Side-chain replacements in a nanobody against a Vibrio FeoA domain

The target was a FeoA domain-containing protein from Vibrio, and the binder was a nanobody of 125 residues. Every structure and outcome here was computed, and none has been tested by experiment.

Target sequence: MSTVQPGQHYTVDKYTKEMSLDFRHRLMAMGMIPGSTFQVIRKAPLGDPIEIEVKGFLLSLRKKELSLLNISPRKL

Starting design: QVQLVESGGGSVQAGGSLRLSCAASGTTSRIAAMGWFRQAPGKEREGVAALNILLDIPYYADSVKGRFTVSLDNAKNTVYLQMNSLKPEDTALYYCAASRSVSYLLLEEDLYDYWGQGTQVTVSA

Predicted structure:
């Protein structure tokens, strides 16, 4: 059991109702939607924000933002 | 399959402290969240504290904020609940729970797939 790690993949299981409409629409536009996967690329020196790659796009998310999604570790 | 075993429950006087432990075994590499729930006699079970393991973010019920701390020892696959400044209303059967996914709704029972048997905490006036 560990925190997210660079190089590892995760699945977006679900959006939550607590996400703002603007945030939800931003993620939808990039293809970061329920059922999609993303890879953690790096964590900033203080562990926040977290840079991910989804559908070929790089995106930096704060831990607080990412915590608003249901995510799970993906099995490789 | 994940098994959860709680320990550390007992009786204590009000103002005292206890530390609960929840050891996870089995296929633990995919556990993404762990939480503590409690049920007092005649009441519904309620979320107490939880840890988003993937992001290292703790969550607490308002009734325990500042008194309880959730933490993880990942080498032992064990989550702790440090309970300080205990009150008689904290008396309950405490359950550990685990999920393979995370959400900000970590204090909701429906997130959790695996449950322990519970450990009793009794706080006397």
């Amino acid at each position: 059991m560990s925190t997210v790690q660079p190089g590892q993949h995760y699945t977006v299981d679900k959006y939550t109702k607590e996400m703002s409409l603007d945030f939800r629409h931003r993620l939808m536009a990039m293809g970061m939607i329920p059922g999609s996967t993303f890879q953690v690329i790096r964590k900033a020196p203080l562990g926040d924000p977290i840079e991910i790659e989804v559908k070929g796009f790089l995106l930096s998310l704060r831990k607080k933002e990412l915590s608003l999604l249901n995510i799970s570790p993906r099995k490789l | 399959q994940v098994q959860l075993v709680e320990s550390g429950g007992g009786s204590v006087q009000a103002g005292g402290s206890l530390r609960l432990s929840c050891a996870a075994s089995g296929t633990t590499s995919r556990i993404a969240a762990m939480g503590w729930f409690r049920q007092a006699p005649g009441k519904e079970r309620e979320g107490v504290a939880a840890l988003n393991i993937l992001l290292d973010i703790p969550y607490y019920a308002d009734s325990v904020k500042g008194r309880f701390t959730v933490s993880l020892d990942n080498a032992k696959n064990t989550v702790y609940l440090q309970m300080n400044s205990l009150k008689p209303e904290d008396t309950a059967l405490y359950y550990c729970a685990a999920s393979r996914s995370v959400s900000y709704l970590l204090l909701e029972e429906d997130l959790y797939d695996y449950w322990g048997q519970g450990t009793q905490v009794t706080v006397s006036a």

Residues are numbered sequentially along each chain, without an antibody numbering scheme. The starting design met the target with all three CDR loops. The binder's I31 and M34 in CDR1, I53 in CDR2 and N77 in the framework gathered around the target's M1. Farther along CDR2, L54 lay against the target's Y10, I71 and P73, L55 against V4, K63, L66 and S67, and I57 against K63. In CDR3, V102 paired its backbone with the target's I71, and Y104 rested on E18 and L68. Each mutant was made from the best design so far and compared with it.

1. As for Y104->W in CDR3, the binder ended up with weaker predicted binding. The tyrosine had rested on the target's E18 and L68. Tryptophan kept E18, reached T16 and K17, and made a backbone hydrogen bond to N70, but it left L68, and the binder's V102 stopped packing against the target's I71. The larger ring seems to have traded useful hydrophobic contact for a more polar surface, and tyrosine stayed.

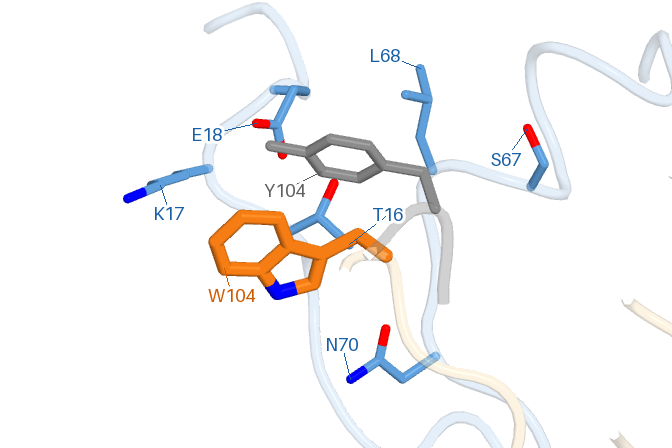
Y104->W near the target's T16, K17, E18, L68 and N70, with the old side chain in gray, the new one in orange and target residues in blue. Here and below, any dashes link polar atoms that lie close in one sampled model; the description keeps to bonds found in a majority of the models.

2. With I31->Y engineered into CDR1, the target was predicted to find the binder a far looser partner. Isoleucine had been part of the cluster around the target's M1. The mutant could not be placed on the target with confidence, so its contacts are unknown. A long, rigid ring may simply not fit where a compact aliphatic side chain did.

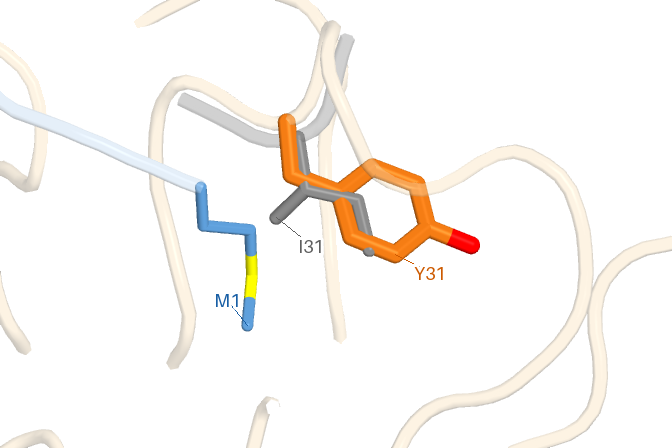
I31->Y beside the target's M1.

3. Swapping in L54->R in CDR2 made for a much weaker binder in the prediction. Leucine had formed a backbone hydrogen bond with the target's V4 while its side chain lay against Y10, I71 and P73. No reliable binding arrangement emerged for arginine. That patch is largely nonpolar and probably offers little to repay the cost of burying a charge.

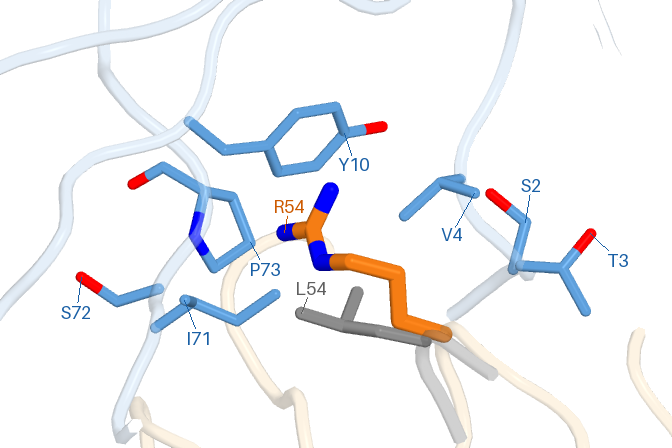
L54->R, laid onto the earlier design's pose, with the target's V4, Y10, I71 and P73.

4. Taken alone, the L55->Y mutant in CDR2 was expected to bind far less tightly than the best design so far. Leucine had nestled among the target's V4, K63, L66 and S67, with a backbone hydrogen bond to K63. With tyrosine, the position of the binder became uncertain. Either the ring's bulk or its hydroxyl could have been at fault.

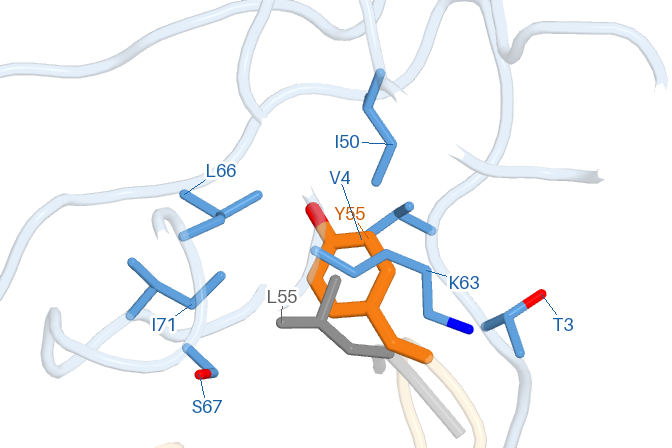
L55->Y, laid onto the earlier design's pose, with the target's V4, K63, L66 and S67.

5. Computationally, the binder carrying S103->G in CDR3 bound far more favorably than the best design so far. Serine had only grazed the target's N70. Glycine made faint contact with S67, L69 and N70, while the binder's V102 lost its packing against I71. These contacts do not explain so large a gain, but glycine takes little room and allows unusual backbone angles, which may have helped the loop settle. S103->G was carried forward.

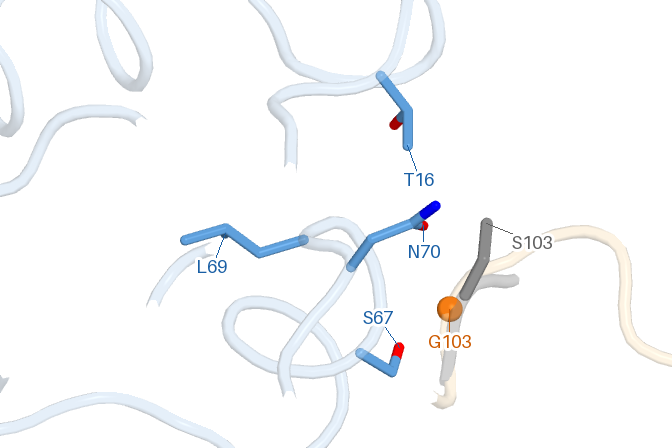
S103->G near the target's S67, L69 and N70.

6. Should L55->F be adopted in CDR2, the model indicated, the target would be held much more weakly. Leucine's contacts with the target's V4, K63, L66 and S67 gave way to a complex that could not be modelled reliably. Phenylalanine has no hydroxyl, so this result and the tyrosine mutant together suggest that the site dislikes the size or flat shape of an aromatic ring. Leucine stayed.

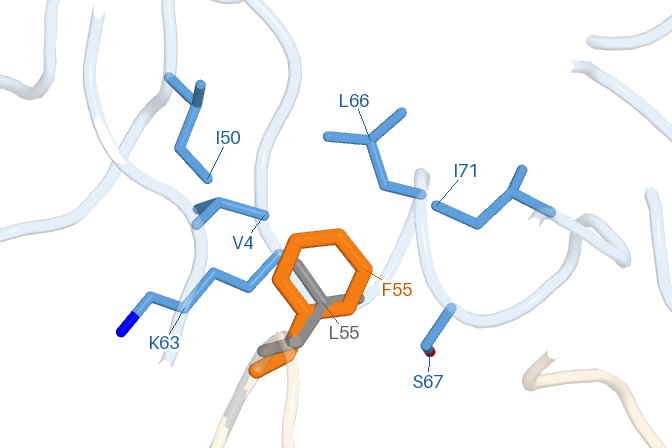
L55->F among the target's V4, K63, L66 and S67.

7. As for S101->Y in CDR3, predicted binding ended up far worse. Serine had been hydrogen-bonded to the target's D13 and to the backbone of I71, whereas tyrosine merely leaned on D13. The binder's Y104 also left the target's L68, picking up T16 and a backbone hydrogen bond to N70. The ring probably could not put its hydroxyl where the short serine had.

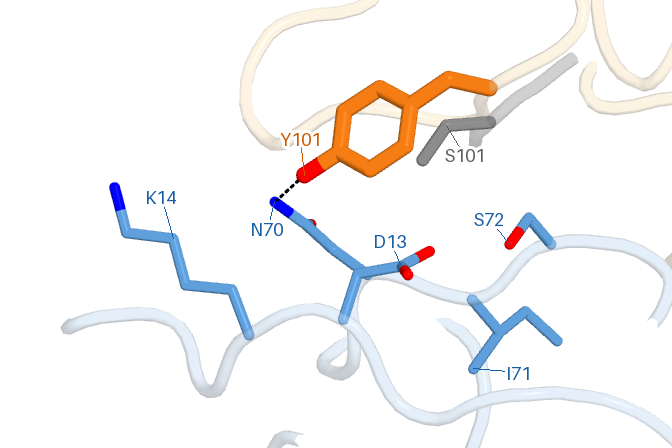
S101->Y near the target's D13, N70 and I71.

8. Once R100->T was engineered into CDR3, the target was predicted to find the binder a tighter partner. Arginine had only brushed the target's I71, S72 and P73, and threonine likewise skimmed S72 and P73, so no new contact accounts for the gain. Removing a positive charge may have helped, since that stretch of the target continues into R74 and K75. R100->T joined S103->G in the best design so far.

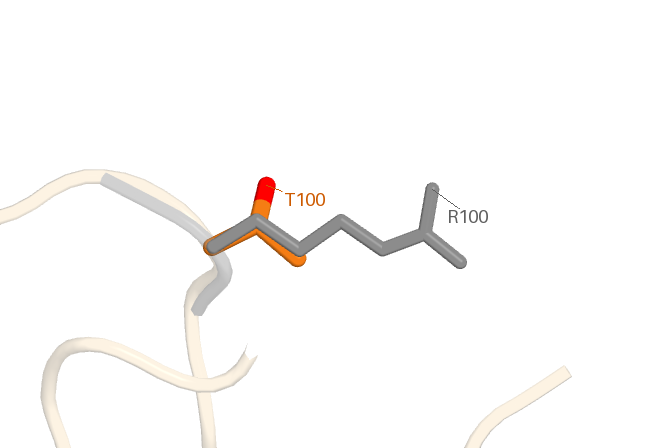
R100->T, with no target residue close enough to be drawn.

9. Swapping in T100->F at the same position left computed binding about where it was. Threonine had hardly met the target's S72 and P73, and phenylalanine added only a glancing approach to I71. A small polar residue and a large aromatic one served about equally, suggesting that the previous gain came from losing arginine more than from any virtue of threonine. Threonine was retained.

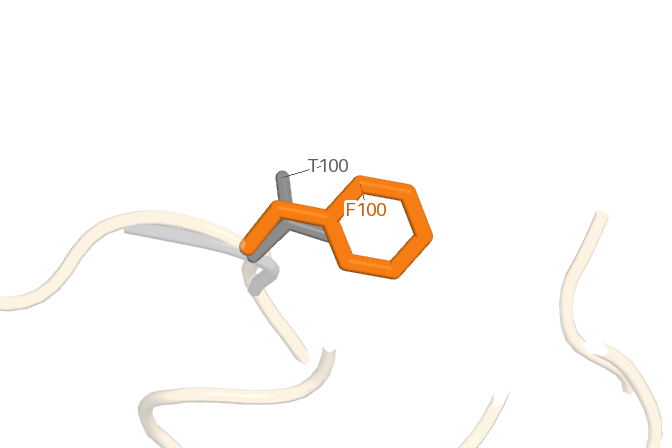
T100->F, with no target residue near enough to be shown.

10. On its own, the T28->V mutant in CDR1 was expected to bind about as tightly as the best design so far. Both side chains made only marginal contact with the target's M1. Valine is nearly threonine's shape, with a methyl in place of the hydroxyl, and at the rim of the interface that difference apparently mattered little. The replacement was not kept.

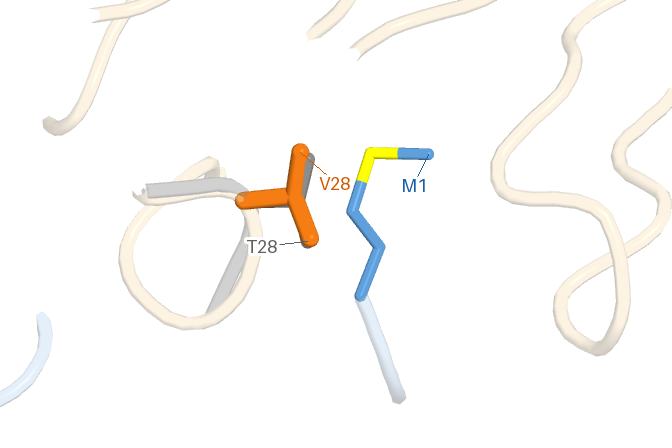
T28->V near the target's M1.

11. In the calculation, the binder carrying L54->H in CDR2 compared very unfavorably with the best design so far. Histidine kept the backbone bond with the target's V4, still lay against I71 and P73, and added a hydrogen bond to the backbone of S2, but it lost Y10. Elsewhere, the binder's N77 stopped packing against M1, S101 lost its bond to D13, and V102 moved its backbone bond from I71 to N70, which it now also packed against. As with arginine, a more polar side chain seems to have suited this nonpolar patch poorly.

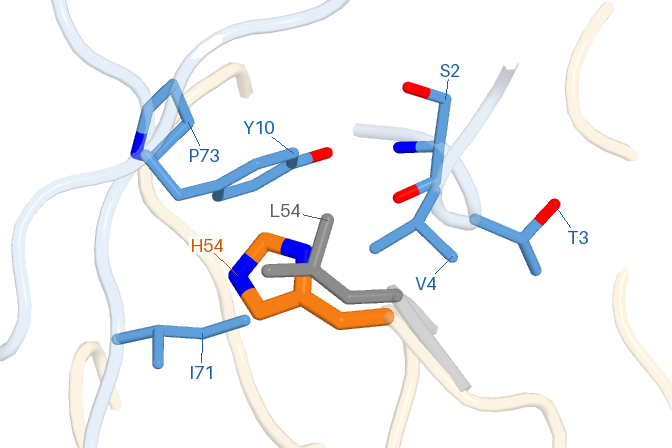
L54->H with the target's S2, V4, Y10, I71 and P73.

12. Were S101->E adopted in CDR3, the target would be held more weakly, according to the prediction. Serine's hydrogen bond to the target's D13 disappeared. Glutamate packed against D13 and N70, but brought its own negative charge close to the aspartate. Repulsion in place of a hydrogen bond was the likely cost, and serine stayed.

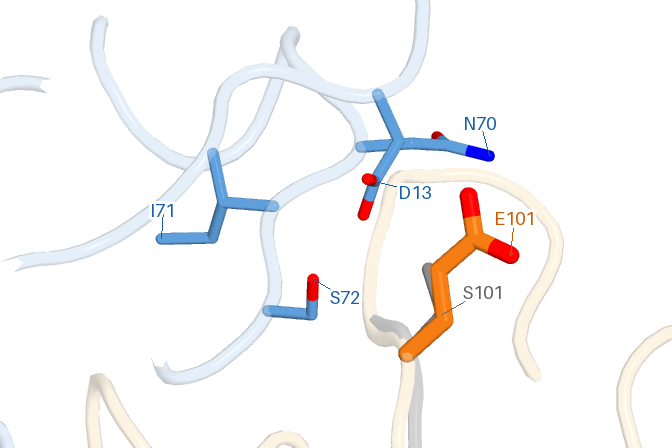
S101->E near the target's D13 and N70.

13. As for A32->V in CDR1, the binder ended up binding worse in the model. Alanine had scarcely reached the target's P73, and valine packed against it. However, the binder's L54 shifted off P73 onto T3 and V4, I53 lost its packing with S2, and N77 lost its packing with M1, although I31 gained a backbone bond with S2. The added bulk appears to have won a contact by displacing neighbors that already fitted well.

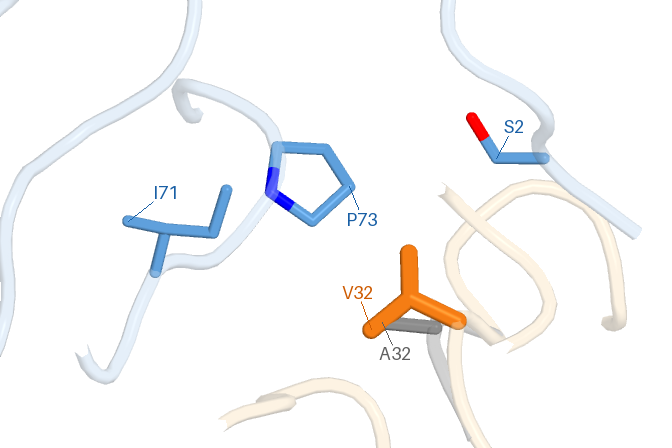
A32->V near the target's S2, I71 and P73.

14. With G103->V built into CDR3, the target was expected to find the binder a much looser partner. Glycine had lain lightly against the target's S67, L69 and N70, while valine grazed only N70. The binder's R30 gained packing with P73 and a hydrogen bond to the backbone of R74, but N77 came away from M1. With both serine and valine faring far worse than glycine, this position probably needed either minimal bulk or glycine's backbone freedom.

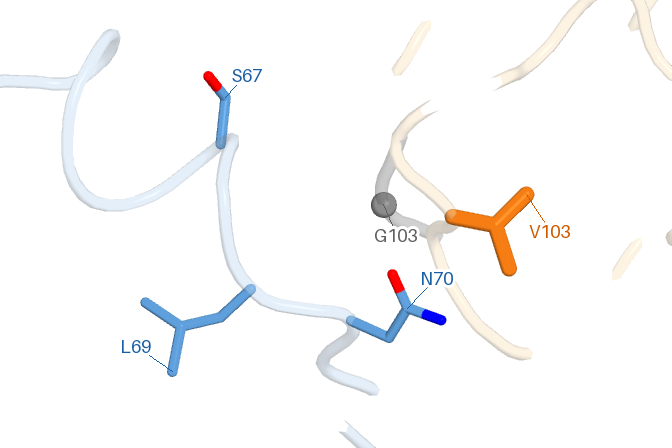
G103->V near the target's S67, L69 and N70.

15. Swapping in I53->S in CDR2 produced a far weaker predicted binder. Isoleucine had packed against the target's M1 and S2, whereas serine only just reached M1, S2 and T3. The binder's framework residue L72 picked up contact with M1, but that did not make good the loss. A small polar side chain probably left a gap in the hydrophobic cradle around the methionine.

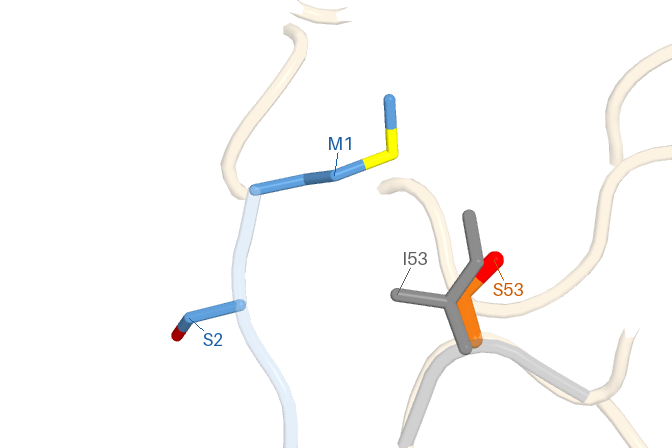
I53->S beside the target's M1 and S2.

16. Taken alone, the S101->D mutant in CDR3 was predicted to bind much less tightly than the best design so far. Serine's hydrogen bond to the target's D13 was replaced by two negative charges close together, without the packing that glutamate had managed. Tyrosine, glutamate and aspartate had all given up that bond and all fared worse, which points to the value of a small hydrogen-bond donor here.

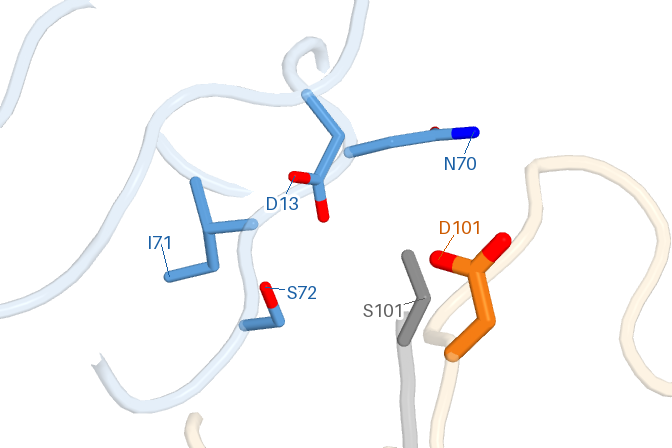
S101->D near the target's D13, N70 and I71.

17. Computationally, the binder carrying Y104->P in CDR3 bound more favorably than the best design so far. Proline kept tyrosine's packing against the target's E18 and L68 and added T16, though the binder's N77 lost a hydrogen bond to the backbone of M1. Tryptophan had also reached T16, but had let go of L68. Proline's compact ring may have fitted this surface better while stiffening the loop, and the replacement was kept.

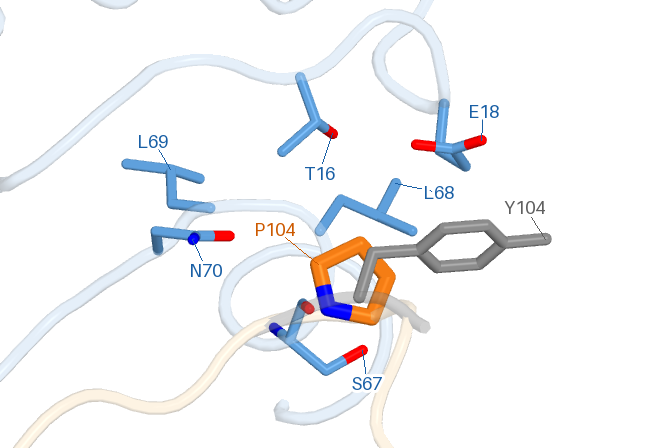
Y104->P with the target's T16, E18 and L68.

The best design overall carried R100->T, S103->G and Y104->P, all in CDR3. It was predicted to bind far better than the starting design, with a confidently modelled interface.

Final design: QVQLVESGGGSVQAGGSLRLSCAASGTTSRIAAMGWFRQAPGKEREGVAALNILLDIPYYADSVKGRFTVSLDNAKNTVYLQMNSLKPEDTALYYCAASTSVGPLLLEEDLYDYWGQGTQVTVSA

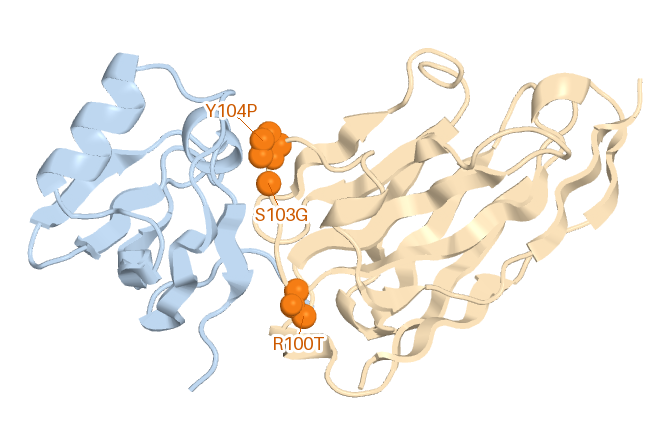
The whole final complex, with the target in pale blue, the binder in pale orange and the side chains that differ from the start as orange spheres.

For this target, the predictions favored an aliphatic grip from CDR1 and CDR2. The binder's I31 and I53, alongside M34 and N77, enclosed the target's M1. L54 covered the target's Y10, I71 and P73 while pairing with the backbone of V4, and L55 filled the space among V4, K63, L66 and S67. The replacements to avoid were tyrosine at binder position 31, extra bulk at 32, a small polar residue at 53, polar or charged residues at 54, and aromatic rings at 55.

In CDR3, the predictions favored small side chains: serine at 101 to hydrogen-bond with the target's D13, glycine at 103, and proline at 104 against T16, E18 and L68, with V102 pairing its backbone with I71. They disfavored acids or a bulky ring at 101, serine or valine at 103, and tryptophan at 104. At the rim, binder position 28 accepted threonine or valine, and position 100 did about equally well with threonine or phenylalanine, while arginine there was better avoided.